The starting design is a 94-residue minibinder that lays its first two helices against TusB, a sulfurtransferase complex subunit from Pseudomonadaceae, while its later loops, a strand and its fourth helix reach further around the protein. All structures and binding effects described here come from computation, not measurement, so they remain predictions however believable they look.

Target sequence: MSTLHILSLSPFEGGHLDTCLRLLQGGDALLLCGDAVHALAPGTSRRQVLQRLPRDISLYALAEDIEARSLSDLPERLIAIDYPAFVDICGLYSKSNSWL

Starting binder sequence: SAAEYELYRRYNEAHDRIAEEVEAEGYEEDEEFMAAFFERMGEWEEENLSPEERERISGPLRRGMLLGVGSVEFERPEDAEKFREALLERARRQ

A model of the two together, with the target as the first chain:
């Protein structure tokens, strides 16, 4: 059983990312959307921690939200997705959590 | 509020410092790094934050947000529709 964890709130205005990371289990996925994509910004401890996620955790972000915030220099492991891909990913997981 | 921003500033500073410290310890496995990092963060939170501040940092999930997709049924149809509407709204934003 795998869970998709969806975060949309800024990682710098609370600990929702850290709380989610503590709950991850093998095979889970993390999807960043909205202001949560700021965790991908280089030179931050959030970026540093995301790069050390276990290899069996999938890391996604909505490409639209990345572009809207002019983020670049993204982690190699990140899979930027559009809405159709997001819908497909939701169908693959047995449970999704929203951290909105 | 000024108090909330100061709490976030303290938390973010600790996050940056502890991540650097744990990285310098040279853990071989990512799982060991993550375990060490969150153990140190937990210790810092216990020593430096009041119970109210810890609850504020963790925060409850917002009501009305989706709890699951796929094989996990939403408790009410309205919750599933809100999830779909949020996806569509994101698709429409420029």
């Amino acid at each position: 059983m795998s869970t998709l964890h969806i975060l949309s709130l800024s990682p710098f205005e609370g600990g929702h990312l850290d709380t989610c990371l503590r709950l991850l289990q093998g095979g889970d996925a993390l999807l960043l959307c909205g202001d949560a994509v700021h965790a991908l910004a280089p030179g931050t401890s959030r970026r540093q921690v995301l790069q050390r996620l276990p290899r069996d955790i999938s890391l996604y972000a909505l490409a639209e939200d990345i572009e809207a915030r002019s983020l670049s220099d993204l982690p190699e492991r990140l899979i930027a997705i559009d809405y159709p891909a997001f819908v497909d990913i939701c169908g693959l997981y047995s449970k999704s959590n929203s951290w909105l | 509020s000024a108090a909330e921003y100061e709490l976030y500033r303290r938390y973010n500073e600790a996050h940056d410092r502890i991540a650097e410290e744990v990285e310098a310890e040279g853990y071989e496995e990512d799982e060991e790094f993550m375990a060490a990092f969150f153990e140190r963060m937990g210790e810092w939170e216990e020593e430096n934050l009041s119970p109210e501040e810890r609850e504020r940092i963790s925060g409850p999930l917002r009501r009305g947000m989706l709890l699951g997709v796929g094989s996990v049924e939403f408790e009410r149809p309205e919750d599933a529709e809100k999830f779909r509407e949020a996806l569509l709204e994101r698709a429409r934003r420029q």

The binder's first helix makes hydrogen bonds to the target's Phe12, Asp18, Ser45 and Arg46. Its second helix rests on the target's Leu21, Arg22, Val49 and Arg52, and its fourth meets the target's Phe86 and Cys90. Each trial makes replacements in the working design, the best binder so far, and is compared with it.

The first trial changes phenylalanine 38 to leucine, in the second helix, where the ring lies against the target's Asp18, Leu21 and Arg22. The modelled interface improves, and this becomes the working design. Leucine gives up Asp18, keeps the other contacts and adds a backbone hydrogen bond to Arg22. A smaller hydrophobic side chain may let the helix settle better, since the binder's Met34 now reaches the target's Leu53.

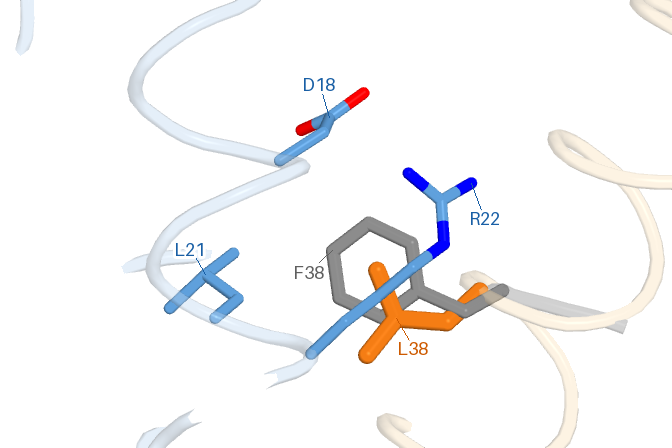
Phenylalanine 38 to leucine beside Asp18, Leu21 and Arg22, with the old side chain gray, the new one orange and target residues blue. Dashes in these pictures mark polar contacts in a single prediction; the text follows the consensus of the predictions, so the two can differ.

Next come aspartate 16 to histidine, glutamate 20 to arginine, glycine 64 to alanine and aspartate 79 to tyrosine. Asp16 hydrogen-bonds to the target's Ser45, Glu20 and Gly64 graze its Gln48 and Trp99 respectively, and Asp79 sits near its Asp65. Together they are predicted to weaken binding greatly. No reliable pose emerges, and no single replacement can be blamed.

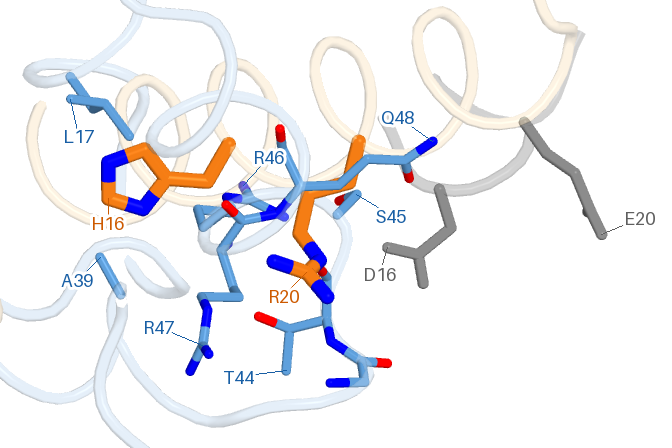
Aspartate 16 to histidine and glutamate 20 to arginine, overlaid on the earlier pose near target residues Ser45, Arg46 and Gln48.

The third trial takes tyrosine 5 to glutamate, at a first-helix position with no lasting target contact. Predicted binding is essentially unchanged. Glutamate makes no steady contact either, which probably explains the indifference, and the tyrosine stays.

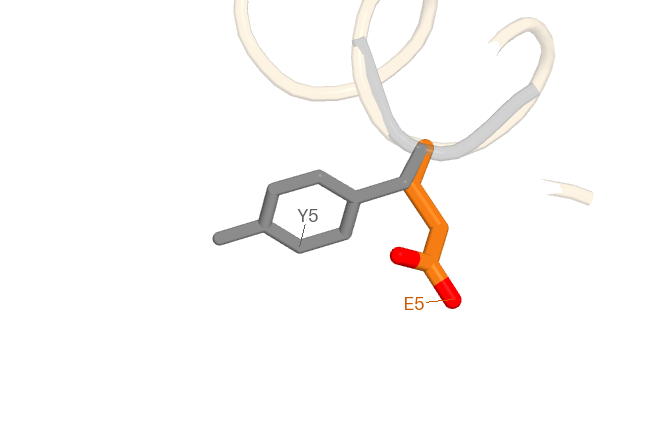
Tyrosine 5 to glutamate, with no target residue close enough to draw.

The fourth trial combines histidine 15 to valine, aspartate 30 to proline, arginine 63 to glutamate and leucine 67 to aspartate. His15 hydrogen-bonds to the target's Asp18 and Ser45, and Asp30 forms a salt bridge with its Arg52. Arg63 leans on the target's Leu100, while Leu67 pairs backbones with its Ser96. The set is expected to reduce affinity. Val15 touches only the target's Arg46, Pro30 packs without a salt bridge, and Asp67 loses contact. These losses may outweigh Glu63's new salt bridge to the target's Lys95.

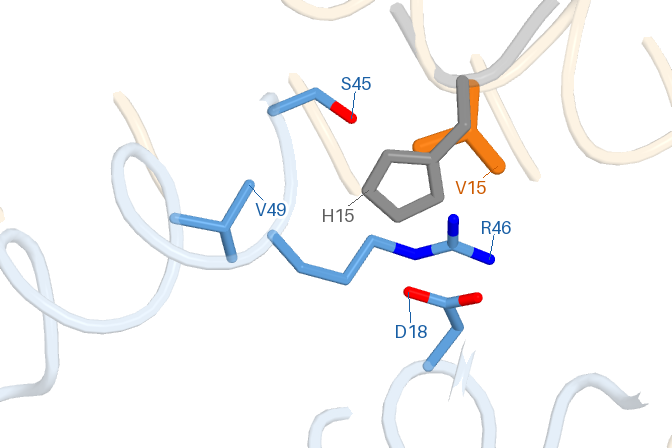
Histidine 15 to valine, with the target's Asp18, Ser45, Arg46 and Val49.

Alanine 91 to leucine alters a spot in the fourth helix that has no steady contact with TusB. The modelled interface deteriorates sharply, leaving no dependable pose. The contacts do not explain this, though the larger side chain might disturb the binder's own fold.

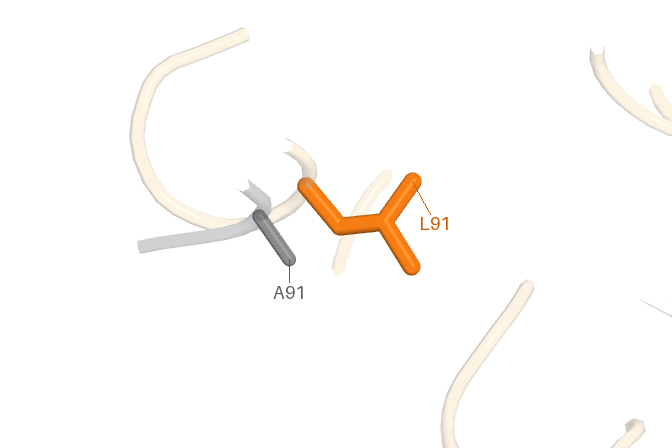
Alanine 91 to leucine, with no target residue near enough to show.

The sixth trial brings asparagine 12 to glutamine, arginine 63 to leucine, glutamate 75 to arginine and alanine 86 to glutamate. Asn12 hydrogen-bonds to the target's Arg46 and Phe12 backbone. Arg63 touches the target's Leu100, Glu75 its Leu9, and Ala86 its Tyr83 and Pro84. Binding is predicted to weaken severely, and the pose becomes uncertain. Lengthening residue 12 could misplace its amide, or a charge could crowd position 86, but these effects cannot be separated.

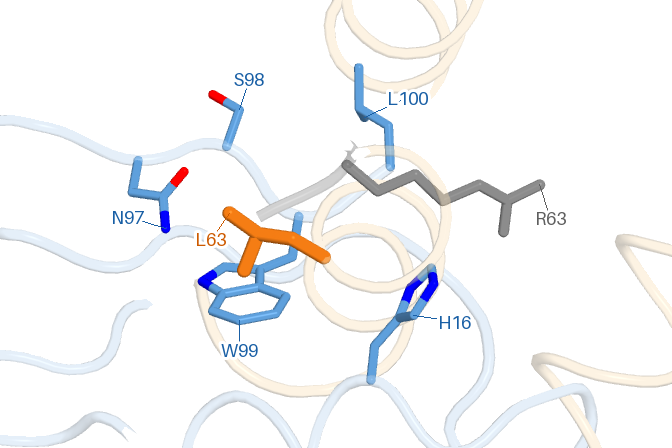
Arginine 63 to leucine, overlaid on the earlier pose near the target's Trp99 and Leu100.

Histidine 15 to threonine is then tried alone, replacing the ring that bonds to the target's Asp18 and Ser45 and lies against its Arg46. This is expected to reduce affinity drastically, and no trustworthy pose is found. Threonine, like valine, is probably too short to span those partners, although that does not explain why the valine variant kept a pose.

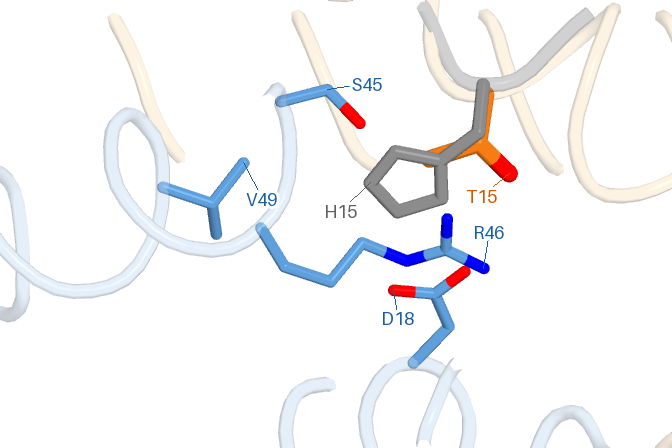
Histidine 15 to threonine, with the target's Asp18, Ser45, Arg46 and Val49.

The eighth trial makes asparagine 12 to aspartate, histidine 15 to alanine, leucine 38 to phenylalanine and isoleucine 57 to leucine. Asn12 and His15 bond to the target around Phe12, Asp18 and Arg46, Leu38 rests on its Leu21 and Arg22, and Ile57 pairs backbones with its Gly15. The modelled interface deteriorates badly, with no credible placement of the binder. Losing the histidine is a plausible cause given the threonine result, but the others may contribute.

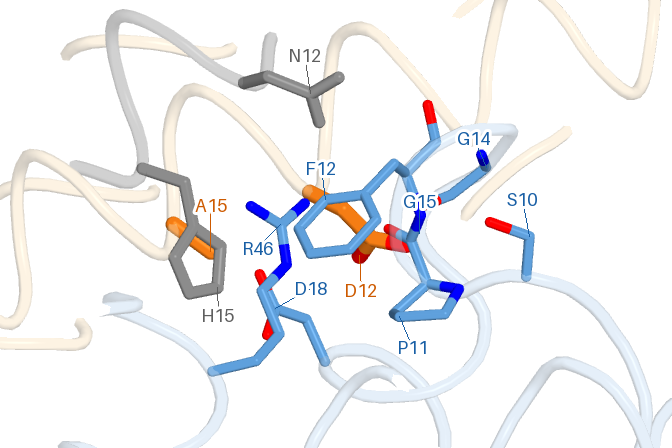
Histidine 15 to alanine and asparagine 12 to aspartate, overlaid on the earlier pose near the target's Phe12, Asp18 and Arg46.

Aspartate 30 to asparagine removes the charge from a second-helix residue that forms a salt bridge with the target's Arg52. The replacement is predicted to strengthen binding, and it joins the working design. Asn30 hydrogen-bonds to Arg52 and also to the backbone of the target's Leu53. An amide can both donate and accept hydrogen bonds, which may suit this spot better than a carboxylate that only accepts.

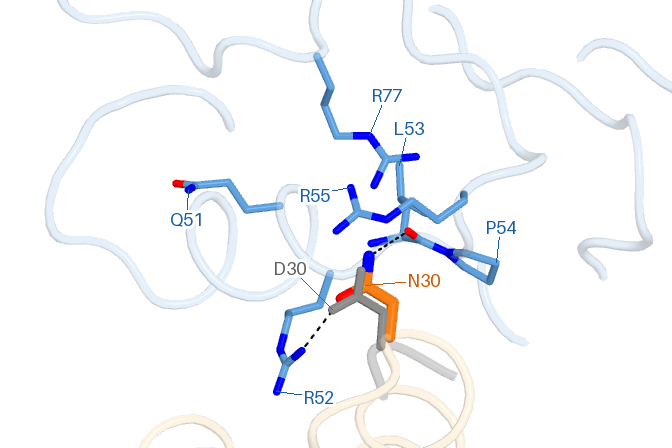
Aspartate 30 to asparagine, with the target's Arg52, Leu53, Pro54 and Arg55.

The tenth trial groups methionine 65 to proline, glutamate 81 to lysine, phenylalanine 83 to tyrosine and glutamate 85 to alanine. Met65 brushes the target's Lys95, and neither glutamate has a steady contact. Phe83 nestles against the target's Tyr83, Phe86, Val87 and Cys90. The modelled interface improves, and all four are carried forward. The new tyrosine keeps the same neighbours, the other three have no lasting contact, and the binder's Val72 gains the target's Ile6. The contacts offer no clear explanation, and no one replacement earns the credit.

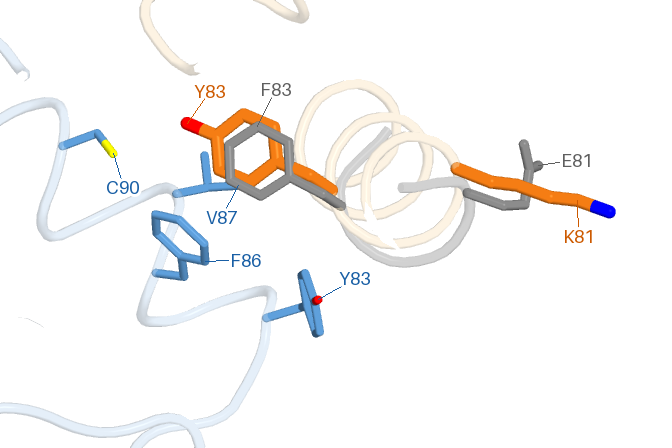
Phenylalanine 83 to tyrosine and glutamate 81 to lysine, with the target's Tyr83, Phe86, Val87 and Cys90.

Then come asparagine 12 to lysine, glutamate 45 to methionine, aspartate 79 to serine and leucine 87 to alanine. Asn12 bonds to the target's Phe12 and Arg46, and Glu45 forms a salt bridge with its Arg22. Asp79 skims the target's Tyr83, and Leu87 meets its Val87. A steep reduction in affinity is expected, and the pose is no longer reliable. Lysine near Arg46 could be repelled, but the variant also removes a charge partner and hydrophobic bulk.

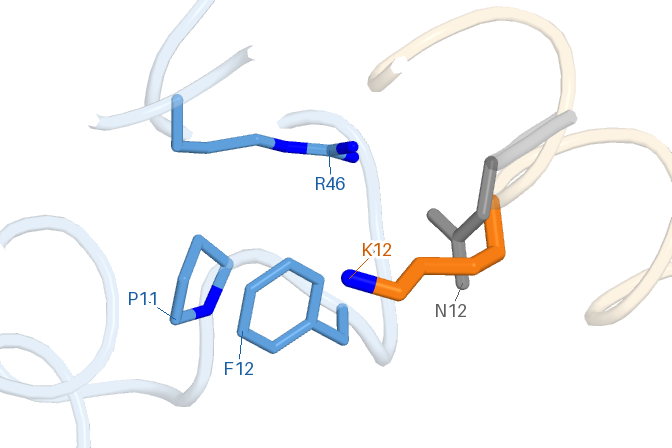
Asparagine 12 to lysine, overlaid on the earlier pose beside the target's Pro11, Phe12 and Arg46.

The twelfth trial joins tyrosine 11 to histidine, glycine 42 to tryptophan, glutamate 73 to leucine and lysine 82 to leucine. Tyr11 covers the target's Gly15 and hydrogen-bonds to its Asp18, while Gly42 grazes its Arg22. Glu73 makes a backbone hydrogen bond to the target's Ser98, and Lys82 a salt bridge with its Glu64. The combination is predicted to weaken binding. Trp42 packs against Arg22 and Leu73 against the target's Ser96, but His11 hardly reaches the target and Leu82 loses contact. The added packing apparently fails to repay the lost polar bonds and looser fourth-helix contacts.

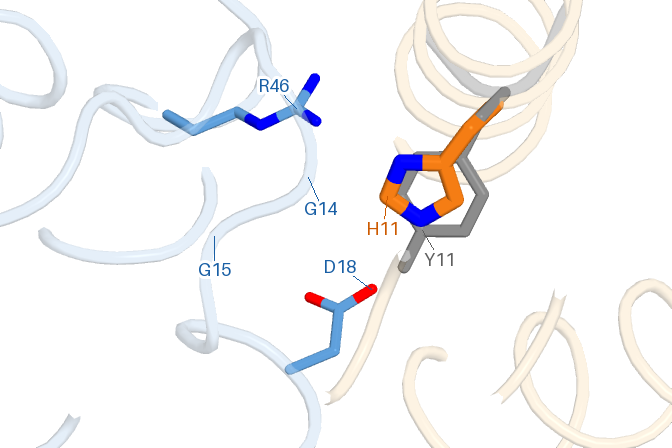
Tyrosine 11 to histidine, with the target's Gly14, Gly15, Asp18 and Arg46.

Tyrosine 83 to methionine exchanges the ring lying against the target's Tyr83, Phe86, Val87 and Cys90 for a flexible chain. Here the modelled interface deteriorates. Methionine loses Cys90 while keeping the rest, suggesting that a broad aromatic ring fills this largely hydrophobic patch better.

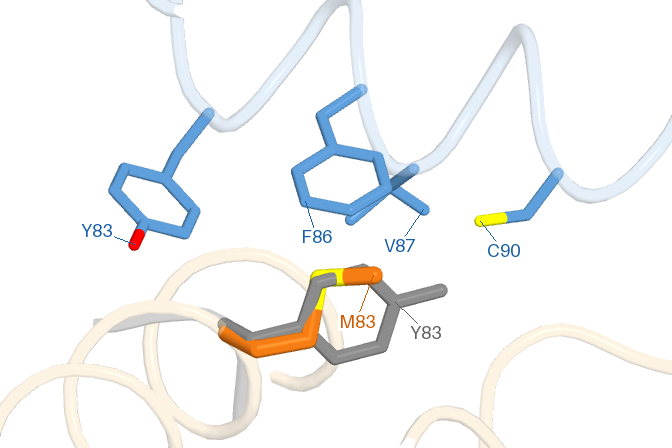
Tyrosine 83 to methionine, with the target's Tyr83, Phe86, Val87 and Cys90.

Leucine 38 to asparagine puts a polar group where the binder rests on the target's Leu21 and Arg22. Predicted binding weakens dramatically. Asn38 makes no steady contact, the binder shifts, and its Met34 leaves the target's Arg52. Asparagine is close to leucine in size, so the likely problem is lost hydrophobic character.

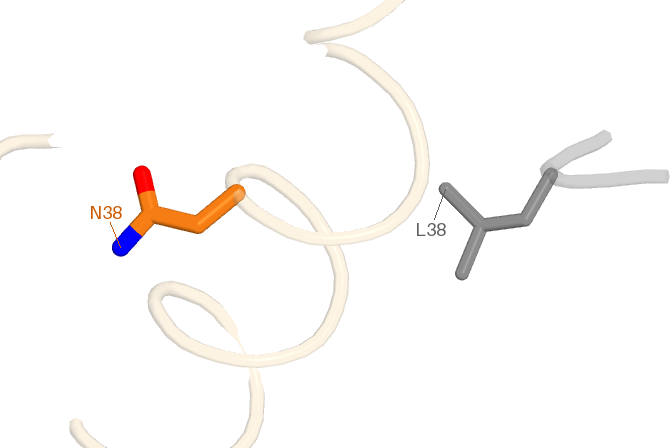
Leucine 38 to asparagine, with the old binder overlaid on the new pose and no target residue close enough to draw.

Arginine 62 to tyrosine changes a loop residue that, in the working design, has no steady hold on TusB. It is expected to enhance affinity and is kept. Tyr62 settles against the target's terminal Leu100, probably because a flat ring offers leucine a better surface than a mobile, charged chain does.

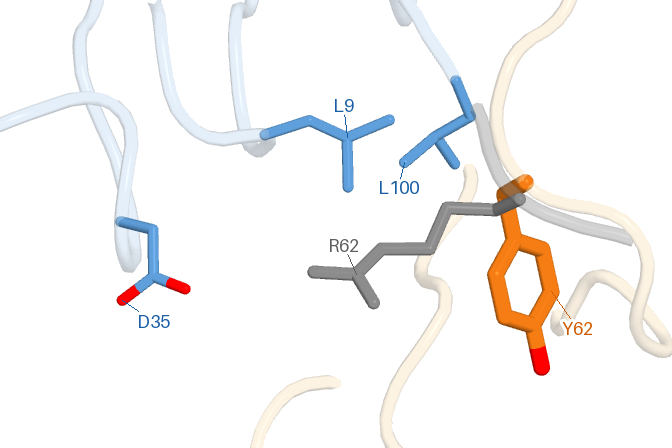
Arginine 62 to tyrosine, with the target's Leu9, Asp35 and Leu100.

Tyrosine 11 to arginine replaces the ring that covers the target's Gly15 and hydrogen-bonds to its Asp18. This is predicted to weaken binding, so tyrosine stays. Arg11 forms a salt bridge with Asp18, but it leaves Gly15 and approaches the target's positively charged Arg46. Lost packing and repulsion likely outweigh the new attraction.

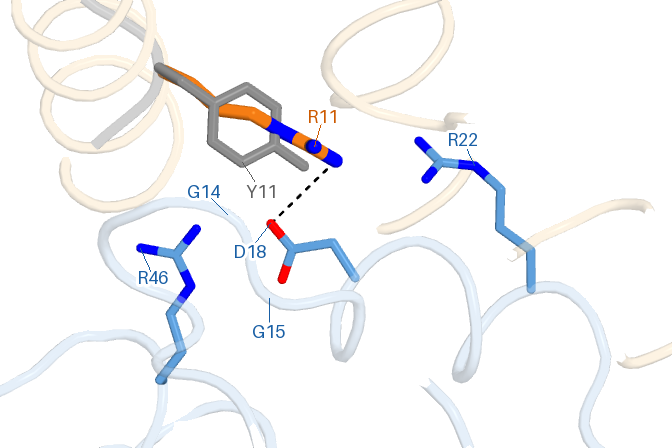
Tyrosine 11 to arginine, with the target's Gly15, Asp18, Arg22 and Arg46.

The best design overall carries Asn30, Leu38, Tyr62, Pro65, Lys81, Tyr83 and Ala85. It has a confidently modelled interface and is predicted to bind far more strongly than the start.

Final binder sequence: SAAEYELYRRYNEAHDRIAEEVEAEGYEENEEFMAAFLERMGEWEEENLSPEERERISGPLYRGPLLGVGSVEFERPEDAKKYRAALLERARRQ

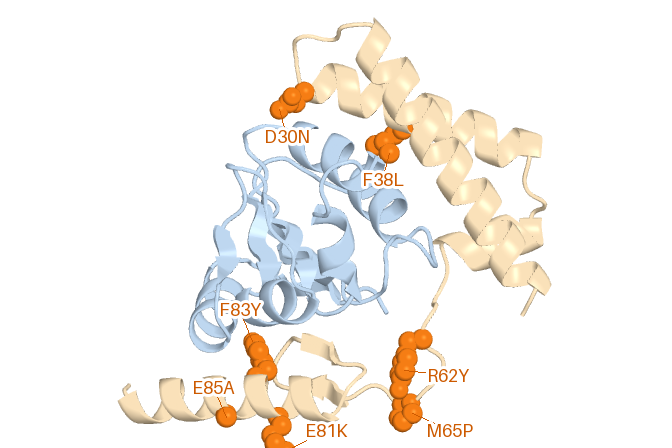
The final complex, with the target pale blue, the binder pale orange and the replaced side chains as orange spheres.

Against TusB, the predictions favor a first helix with well-placed hydrogen-bonding groups: tyrosine at binder position 11 for the target's Gly15 and Asp18, and histidine at 15 for its Asp18 and Ser45. Asparagine at 12 also looks worth keeping, though it was only ever replaced alongside other residues. The second helix does best with a neutral amide at 30, facing the target's Arg52 and Leu53, and leucine at 38, facing its Leu21 and Arg22. Aromatic rings are favored at 62, against the target's Leu100, and at 83, against its patch around Phe86 and Cys90.

The predictions discourage short side chains at binder position 15, a polar one at 38, methionine at 83 and leucine at 91. They also argue against a positive charge at 11, where the target's Asp18 has Arg46 close by. On this surface, a salt bridge can be worth less than a neutral side chain that fits.